# A nanobody against UPF0235 protein GKB99_04750, substitution by substitution

The starting design is a 124-residue nanobody (VHH) that sits on its target, the archaeal UPF0235 protein GKB99_04750, mainly through its CDR3 loop. All structures here, and all judgements that binding rises, falls or holds, are computed rather than measured.

Target sequence: MKVINVRVVTNAKKNDISEEMGQIKVHLKAQAVGGKANKALIELLAKFFNVKKSDVKIIRGERSREKTIEVDIGDDYTANAEKARTYRPDSKL

Starting design: QVQLQESGGGLVQAGGSLRLSCTVSGRTLSNGALGWFRQAAGKGREFVAAMYLRNGDTYHTDSVKGRFTISKDSAKNTMYLQMNSLKPEDTAVYYCAHSPIGGRPGFMALYDNWGQGTQVTVSS

In silico complex, binder last:
């Protein structure tokens, strides 16, 4: 299990994951309406960590911009590490 | 339980070299990333360099590229940071850390095991 804290910004120009000063910030194009943002967040994080959507859960802050996320990586730890390796970082590395 | 211990810090004049070590104990790490971060007095902790453990790929922040080299001795379960052409701006506490996922190697929040740190001081 991996637990991360994220700050979500909705109605963004692009879907993106970045980090500043140890905080993971997620920009989502989706609006904070009808659970759309939370679904988009789960999809983006699942892709980023190369896990199934069911392996990504919002465990705290479901209605807050600051959320606690649980990621289940125990079943396929090696495959997740390899996928993360091939995800090329941008200029902020 | 993974434990990380840095060593090799000290005082060195500008233009000099140091080699830092990060010894891993508790279990053998074969996946994810081992990284070096540093924190200068009064500043936030910043990424320096990392190595993905499965394939040995390395990444360096721009300010140390060409001067610092990250390497690993798997037999000793130790990662190294060779720091050459040191500048006063490199003065900081240096930390090694492990991330089980890797993600982006500069993402500090993905690292969940940290060493105690070793001071590197570069004098003019």
């Amino acid at each position: 299990m991996k637990v991360i804290n994220v700050r979500v910004v909705t109605n963004a120009k692009k879907n993106d994951i970045s980090e500043e000063m140890g905080q993971i910030k997620v920009h989502l194009k989706a609006q904070a309406v009808g659970g759309k943002a939370n679904k988009a967040l789960i999809e983006l994080l699942a892709k980023f960590f190369n896990v199934k959507k069911s392996d990504v859960k919002i465990i705290r802050g479901e209605r807050s911009r600051e959320k606690t996320i649980e990621v289940d990586i125990g079943d396929d730890y090696t495959a997740n590490a390899e996928k993360a390796r091939t995800y090329r970082p941008d200029s902020k590395l | 339980q993974v434990q990380l211990q840095e060593s090799g810090g000290g005082l060195v004049q500008a233009g000099g070299s140091l080699r830092l070590s990060c010894t891993v104990s508790g279990r053998t790490l074969s996946n994810g990333a081992l990284g070096w971060f540093r924190q200068a007095a009064g500043k936030g902790r910043e990424f320096v360099a990392a190595m993905y453990l499965r394939n040995g790929d390395t990444y360096h922040t721009d300010s140390v590229k060409g001067r610092f080299t990250i390497s690993k001795d798997s037999a000793k379960n130790t990662m190294y940071l060779q720091m050459n052409s040191l500048k006063p701006e490199d003065t900081a506490v240096y930390y090694c850390a492990h991330s089980p996922i890797g993600g982006r190697p500069g993402f500090m929040a993905l690292y969940d095991n940290w060493g105690q740190g070793t001071q590197v001081t570069v004098s003019s």

Numbering is sequential along each chain and follows no antibody scheme. In CDR3, Ile101 and Leu110 rest on target Phe49, while Arg104 and Phe107 meet target Phe48. The backbone of binder Met108 and Ala109 hydrogen-bonds to target Glu19, and binder Asp112 forms a salt bridge with target Lys2. CDR1 and CDR2 reach the target's C-terminal stretch.

Each variant is made from, and compared with, the best design so far, called the parent.

## N31R

Asn31, in CDR1, lies against target Tyr77. The N31R variant is predicted to bind more tightly than the starting design and becomes the parent. Arg31 only grazes target Ile73, Asp75 and Tyr77, but the pose shifts and binder Ile101 gains contact with target Val71. The benefit may come from this reseating.

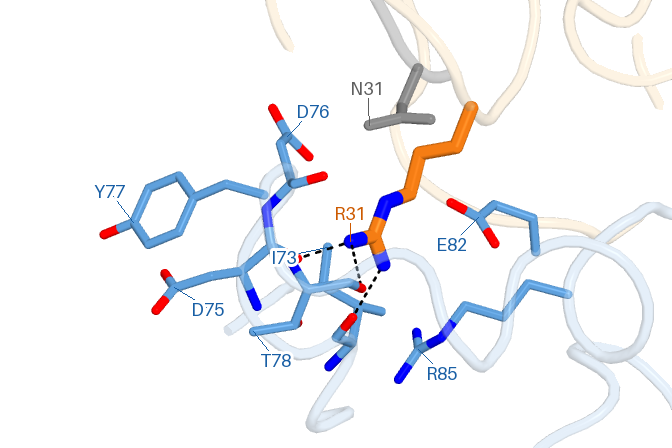
N31R near target Ile73, Asp75 and Tyr77, with the old side chain gray, the new one orange and target residues blue. In every panel, a dashed line is a polar contact in that particular model; the text counts only contacts that most of the models share.

## R54S/I101H/R104K

In this parent, binder Arg54 has no stable partner, and Ile101 touches target Lys2, Phe49, Val71 and Ile73. Binder Arg104 rests on target Phe48 and hydrogen-bonds to the backbone of target Ile17. The computed outcome of R54S/I101H/R104K is negative for binding, so the parent stays. The variant cannot be placed reliably, leaving its contacts unknown. A polar histidine may suit the greasy patch at 101 poorly, but no single substitution can be blamed.

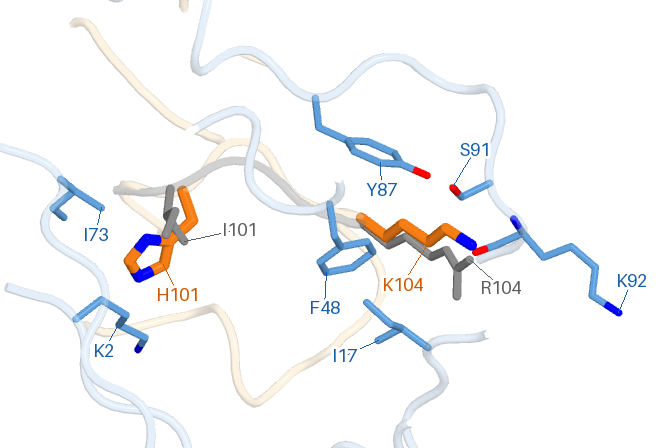
R104K and I101H, with the variant laid onto the parent's pose, near target Lys2, Ile17, Phe48 and Ile73.

## G103M

Gly103, in CDR3, brushes target Phe48 and Phe49. Carrying G103M, the binder is improved in predicted binding and becomes the parent. Met103 settles on target Phe49, where a flexible, nonpolar side chain plausibly helps cover the ring. The pose also moves, trading some CDR3 contacts and bringing binder Phe47 and Tyr59 against target Lys83 and Ala79, so the gain need not be local.

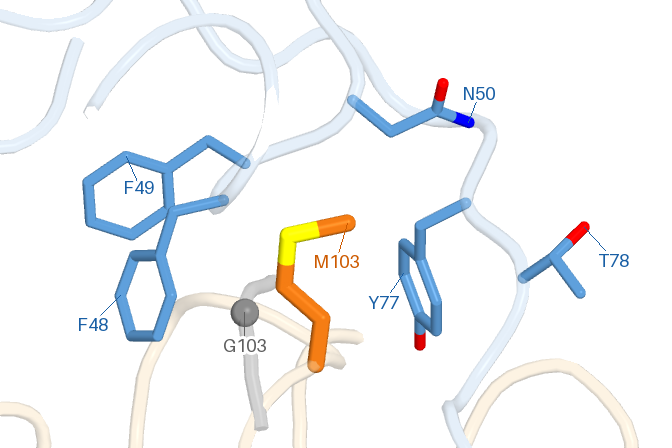
G103M beside target Phe48 and Phe49, with the old binder laid onto the new pose.

## Y52L/P100D/R104L

Binder Tyr52 leans on target Tyr77, and binder Pro100 just reaches target Lys2. Binder Arg104 contacts target Phe48 and Tyr87, hydrogen-bonding to the former's backbone. The Y52L/P100D/R104L variant is predicted to bind far less tightly and is dropped. Leu104 keeps the packing but not the hydrogen bond, while Leu52 and Asp100 find little or nothing to touch. In the shifted pose, binder Phe107 also leaves target Phe48. Any of these losses could contribute.

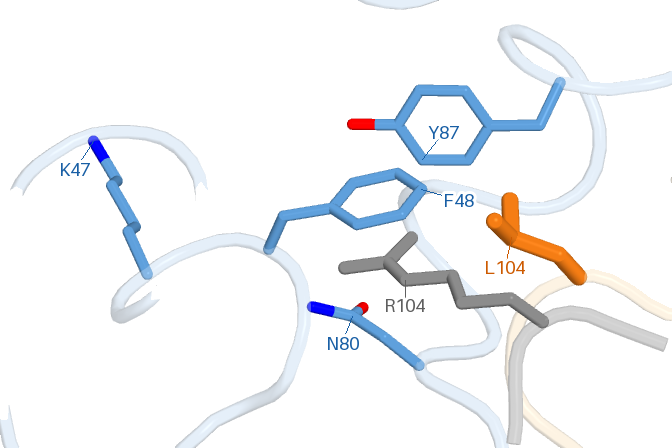
R104L near target Lys47, Phe48 and Tyr87.

## F107Y

Binder Phe107 sits among target Ile17, Ser18, Glu19, Phe48, Arg85 and Thr86. Computed against the parent, F107Y is flat for binding and is not kept. The tyrosine retains much of the packing and hydrogen-bonds to the backbone of target Ile17, Arg85 and Tyr87. Those bonds may only repay the cost of taking a hydroxyl out of water.

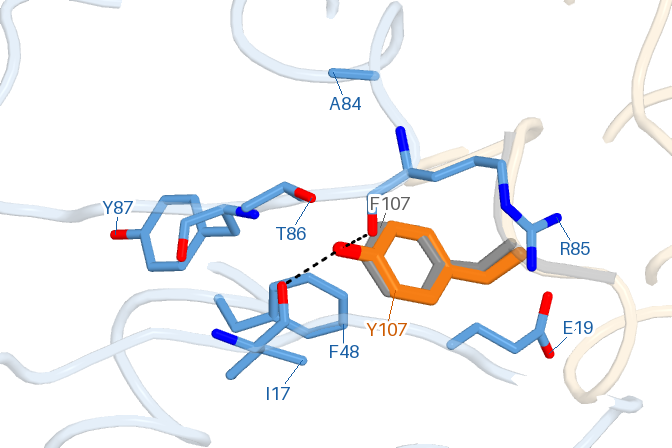
F107Y among target Ile17, Glu19, Phe48, Arg85 and Tyr87.

## M103G/R104D/G106S

In CDR3, Met103 covers target Phe49, Arg104 meets target Phe48 and Tyr87, and Gly106 skims target Glu19, Lys83 and Arg85. With M103G/R104D/G106S, the binder is improved in modelled binding, and all three substitutions carry forward.

Asp104 stays on target Phe48 and forms a salt bridge with target Arg88, while Gly103 and Ser106 make only light contacts. As the pose shifts, binder Ile101 regains target Val71 and binder Phe107 reaches target Ile24. The charge pair is a tempting explanation, but its share is not isolated. Notice that the once helpful methionine is gone: a substitution's worth may depend on its neighbours.

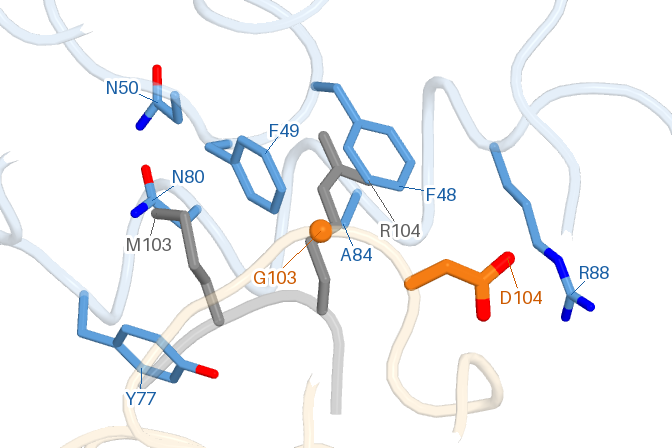
R104D and M103G near target Phe48, Phe49 and Arg88.

## L29S

Leu29, in CDR1, makes no lasting contact with the target. The complex with the L29S variant is predicted to be tighter, making this the new parent. Ser29 hydrogen-bonds to target Asp76, and a small hydroxyl probably suits that acidic loop residue better than leucine does. CDR2 engages too: Tyr52 bonds to the backbone of target Tyr87, Asn55 bonds to target Thr86, and Tyr59 meets target Arg88.

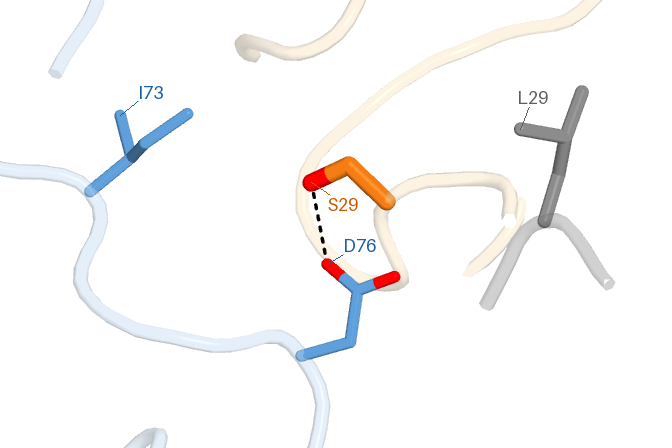
L29S near target Ile73 and Asp76, with the old binder laid onto the new pose.

## Y59F

Binder Tyr59 lies against target Arg88 and Pro89. The computed effect of Y59F, which removes its hydroxyl, is neutral, and the parent stays. Phe59 has no regular target contact, and the bond from binder Asn55 to target Thr86 disappears. Neither interaction seems to contribute much.

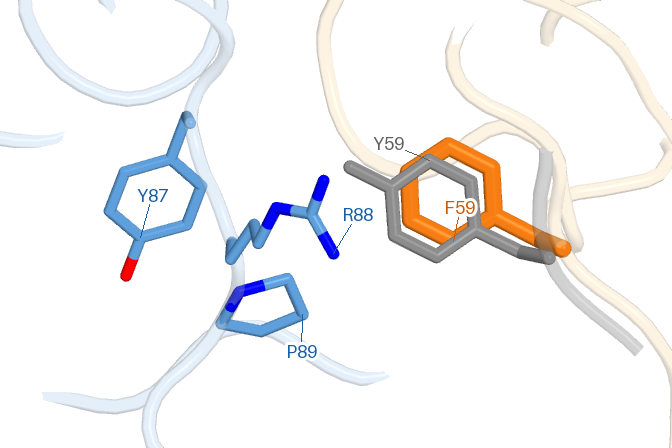
Y59F near target Tyr87, Arg88 and Pro89.

## G103V

Binder Gly103 now makes a backbone-to-backbone hydrogen bond with target Phe48. Carrying G103V, the binder is severely impaired in predicted binding, so glycine stays. Val103 touches target Phe48 and Phe49, but the pose moves and several CDR2 contacts break. Methionine helped here in an earlier parent, so size alone is an unlikely explanation. Valine branches next to the backbone and may not fit the loop's present shape.

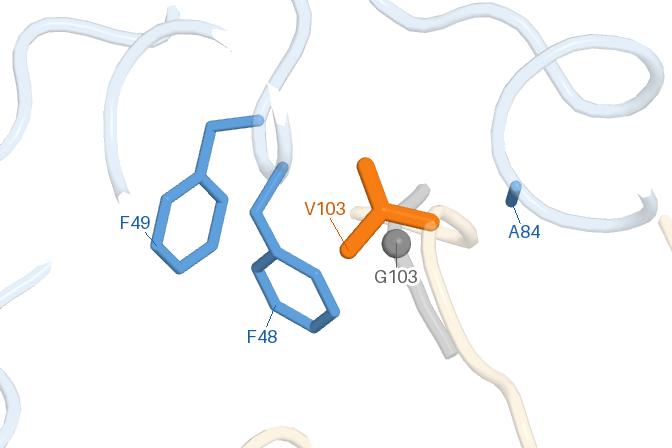
G103V beside target Phe48 and Phe49, with the old binder laid onto the new pose.

## L110F

Leu110, in CDR3, rests on target Phe49. The L110F variant is expected to bind much less tightly and is discarded. Its ring reaches target Ile4, Ile24 and Phe48 as well as Phe49, and only binder Asn55's hydrogen bond is lost. The contacts do not explain the drop, although crowding is a possibility.

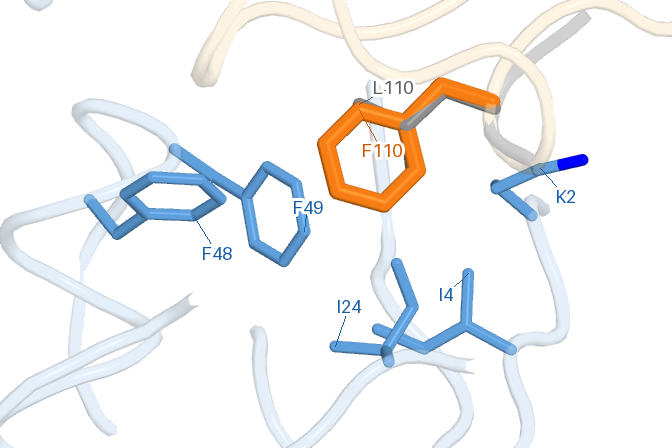
L110F among target Ile4, Ile24, Phe48 and Phe49.

## I101Y

Binder Ile101 nestles against target Lys2, Phe49, Val71 and Ile73. Computed against the parent, I101Y is strongly negative for binding and is not kept. Tyr101 holds those partners except Val71, while binder Asp104 and Pro105 come off target Pro89. This largely nonpolar patch probably fits a compact aliphatic side chain better than a long ring with a polar tip.

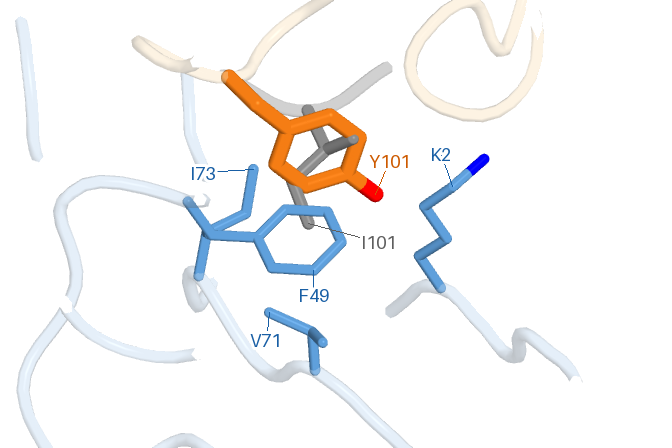
I101Y among target Lys2, Phe49, Val71 and Ile73.

## R54D

Arg54, in CDR2, makes glancing contact with target Asn50 and Arg85. With R54D, the binder is unchanged in predicted binding, and the parent stands. Asp54 finds no consistent partner, and contacts elsewhere are both gained and lost. Tolerance of a charge reversal suggests that this position matters little in the present pose.

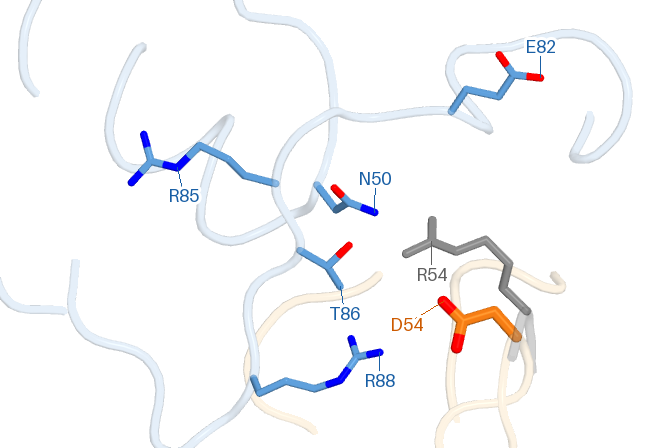
R54D near target Asn50, Glu82 and Arg85.

## R27K

Arg27, in CDR1, has no settled contact with the target. The R27K variant is predicted to bind about as tightly as the parent, which is retained. Lys27 is equally unengaged, although binder Arg31 gains a bond to the backbone of target Asn50. Keeping the same charge outside the contact surface presumably disturbs little.

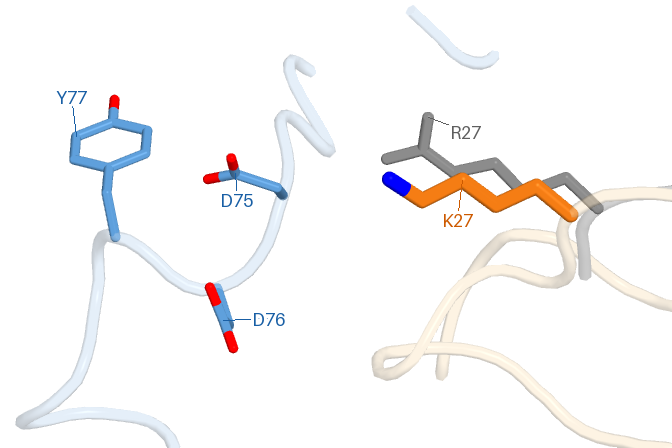
R27K with target Asp75, Asp76 and Tyr77.

## F107K

Binder Phe107 now spans the target's strand residues Ile17, Ser18, Glu19 and Ile24 and its helical Phe48. The computed outcome of F107K is sharply negative, and phenylalanine stays. Lys107 touches only target Phe48 and Phe49, the pose shifts, and binder Tyr52 and Asn55 lose their hydrogen bonds. Since tyrosine was tolerated earlier, a broad aromatic ring seems to be what bridges strand and helix.

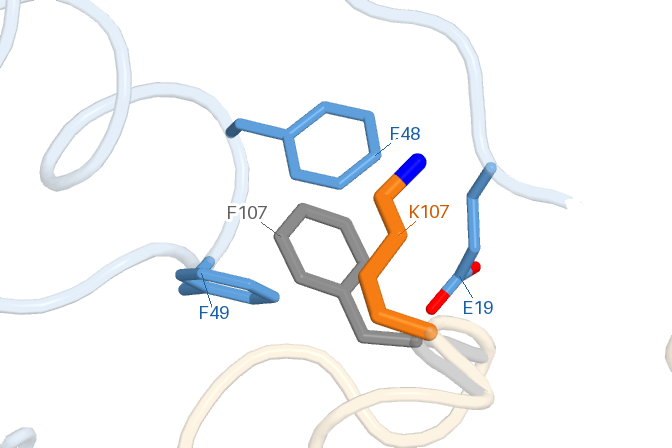
F107K near target Glu19, Phe48 and Phe49, with the old binder laid onto the new pose.

## Y59M

The parent's Tyr59 still touches target Arg88 and Pro89. Carrying Y59M, the binder is essentially unchanged in modelled binding, and the substitution is left behind. Met59 does not hold onto the target, and binder Asp104 and Pro105 lose target Pro89. As with Y59F, the packing at this edge appears dispensable.

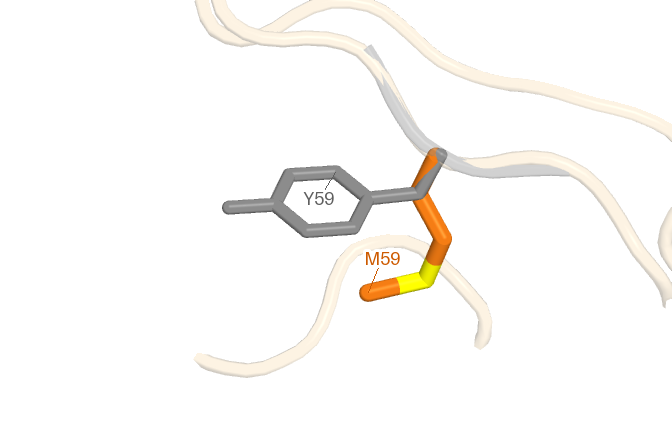
Y59M, with the old binder laid onto the new pose and no target residue close enough to draw.

## Y52R

Binder Tyr52 lies on target Thr86 and Tyr87 and hydrogen-bonds to the latter's backbone. The complex with Y52R is predicted to be about as tight as before, so the parent remains. Arg52 makes no persistent contact, and binder Asn55 and Tyr59 also let go. The shifted pose adds contact between binder Pro100 and target Ile73, and a backbone bond from binder Ala109 to target Lys2. Either these compensate, or the CDR2 contacts are worth little.

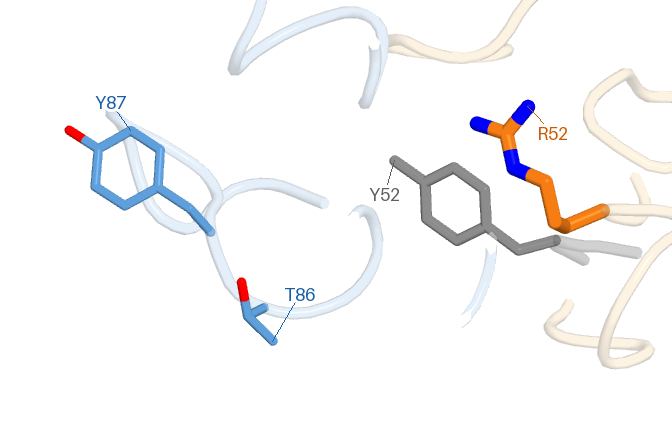
Y52R beside target Thr86 and Tyr87.

## D112I

Asp112, in CDR3, lies along target Lys2 and forms a salt bridge with it. Computed against the parent, D112I is heavily negative for binding and is dropped. Ile112 still touches the lysine but cannot balance its charge. The only other loss, binder Asn55's hydrogen bond, also occurs in neutral variants, so the missing salt bridge is the likely cause.

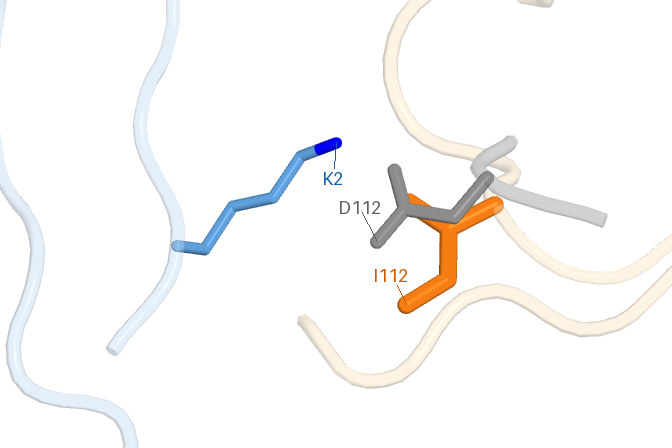
D112I beside target Lys2.

## D104S

In this parent, binder Asp104 presses against target Phe48, Tyr87 and Pro89. With D104S, the binder is impaired in predicted binding, and aspartate stays. Of those partners, Ser104 keeps only Phe48, and several CDR2 contacts lapse. Serine may be too short to hold the target's loop. Charge could matter too, but the earlier salt bridge to target Arg88 is not evident in this parent.

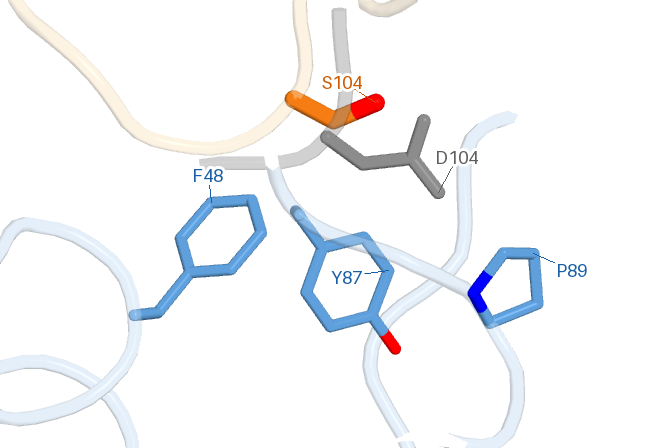
D104S near target Phe48, Tyr87 and Pro89.

## G102L

Gly102, in CDR3, lightly touches target Phe49. The G102L variant is predicted to bind less tightly and is set aside. Leu102 reaches target Ala79, but neighbouring binder Gly103 loses its backbone bond to target Phe48, and CDR2 releases target Thr86. Glycine probably permits a loop shape that leucine disturbs.

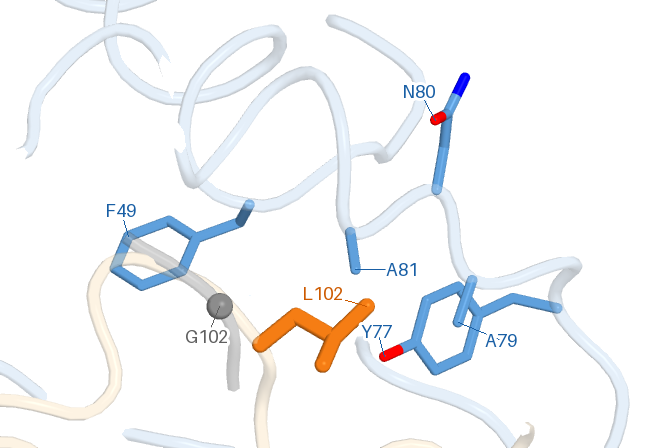
G102L near target Phe49, Tyr77 and Ala79.

## The final design: L29S/N31R/R104D/G106S

The best design overall is the parent established by L29S, and it is predicted to bind far better than the start, with a confidently modelled interface. Position 103 has returned to its original glycine.

Final sequence: QVQLQESGGGLVQAGGSLRLSCTVSGRTSSRGALGWFRQAAGKGREFVAAMYLRNGDTYHTDSVKGRFTISKDSAKNTMYLQMNSLKPEDTAVYYCAHSPIGGDPSFMALYDNWGQGTQVTVSS

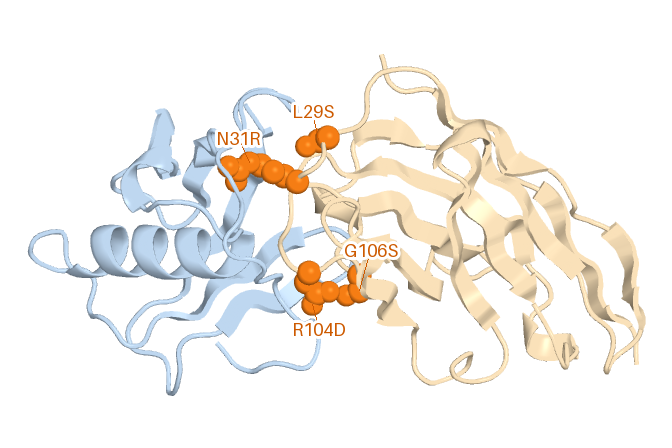
The whole final complex, with the target pale blue, the binder pale orange and side chains that differ from the start as orange spheres.

## What this target wants from a binder

The predictions favor a CDR3 fitted closely around target Phe48 and Phe49 and the nearby strands. That means compact, aliphatic Ile101 and Leu110, an aromatic ring at 107, and Asp112 to pair with target Lys2, supported by backbone bonds from binder residues 108 and 109 to target Glu19. Aspartate is preferred to serine at 104, and glycines at 102 and 103 suit the final pose. Binder Ser106 was never tested alone.

In CDR1, the predictions favor Ser29, which bonds to target Asp76, and Arg31, which ends up bonded to the backbone of target Ile73. Binder positions 27, 52, 54 and 59 accept the single substitutions tried, without gain.

The predictions argue against aromatic rings at 101 or 110, lysine at 107, loss of the negative charge at 112, and leucine at 102 or valine at 103. Several of these substitutions add contacts while weakening predicted binding, so the fit of a side chain appears to matter more than how much of the target it touches.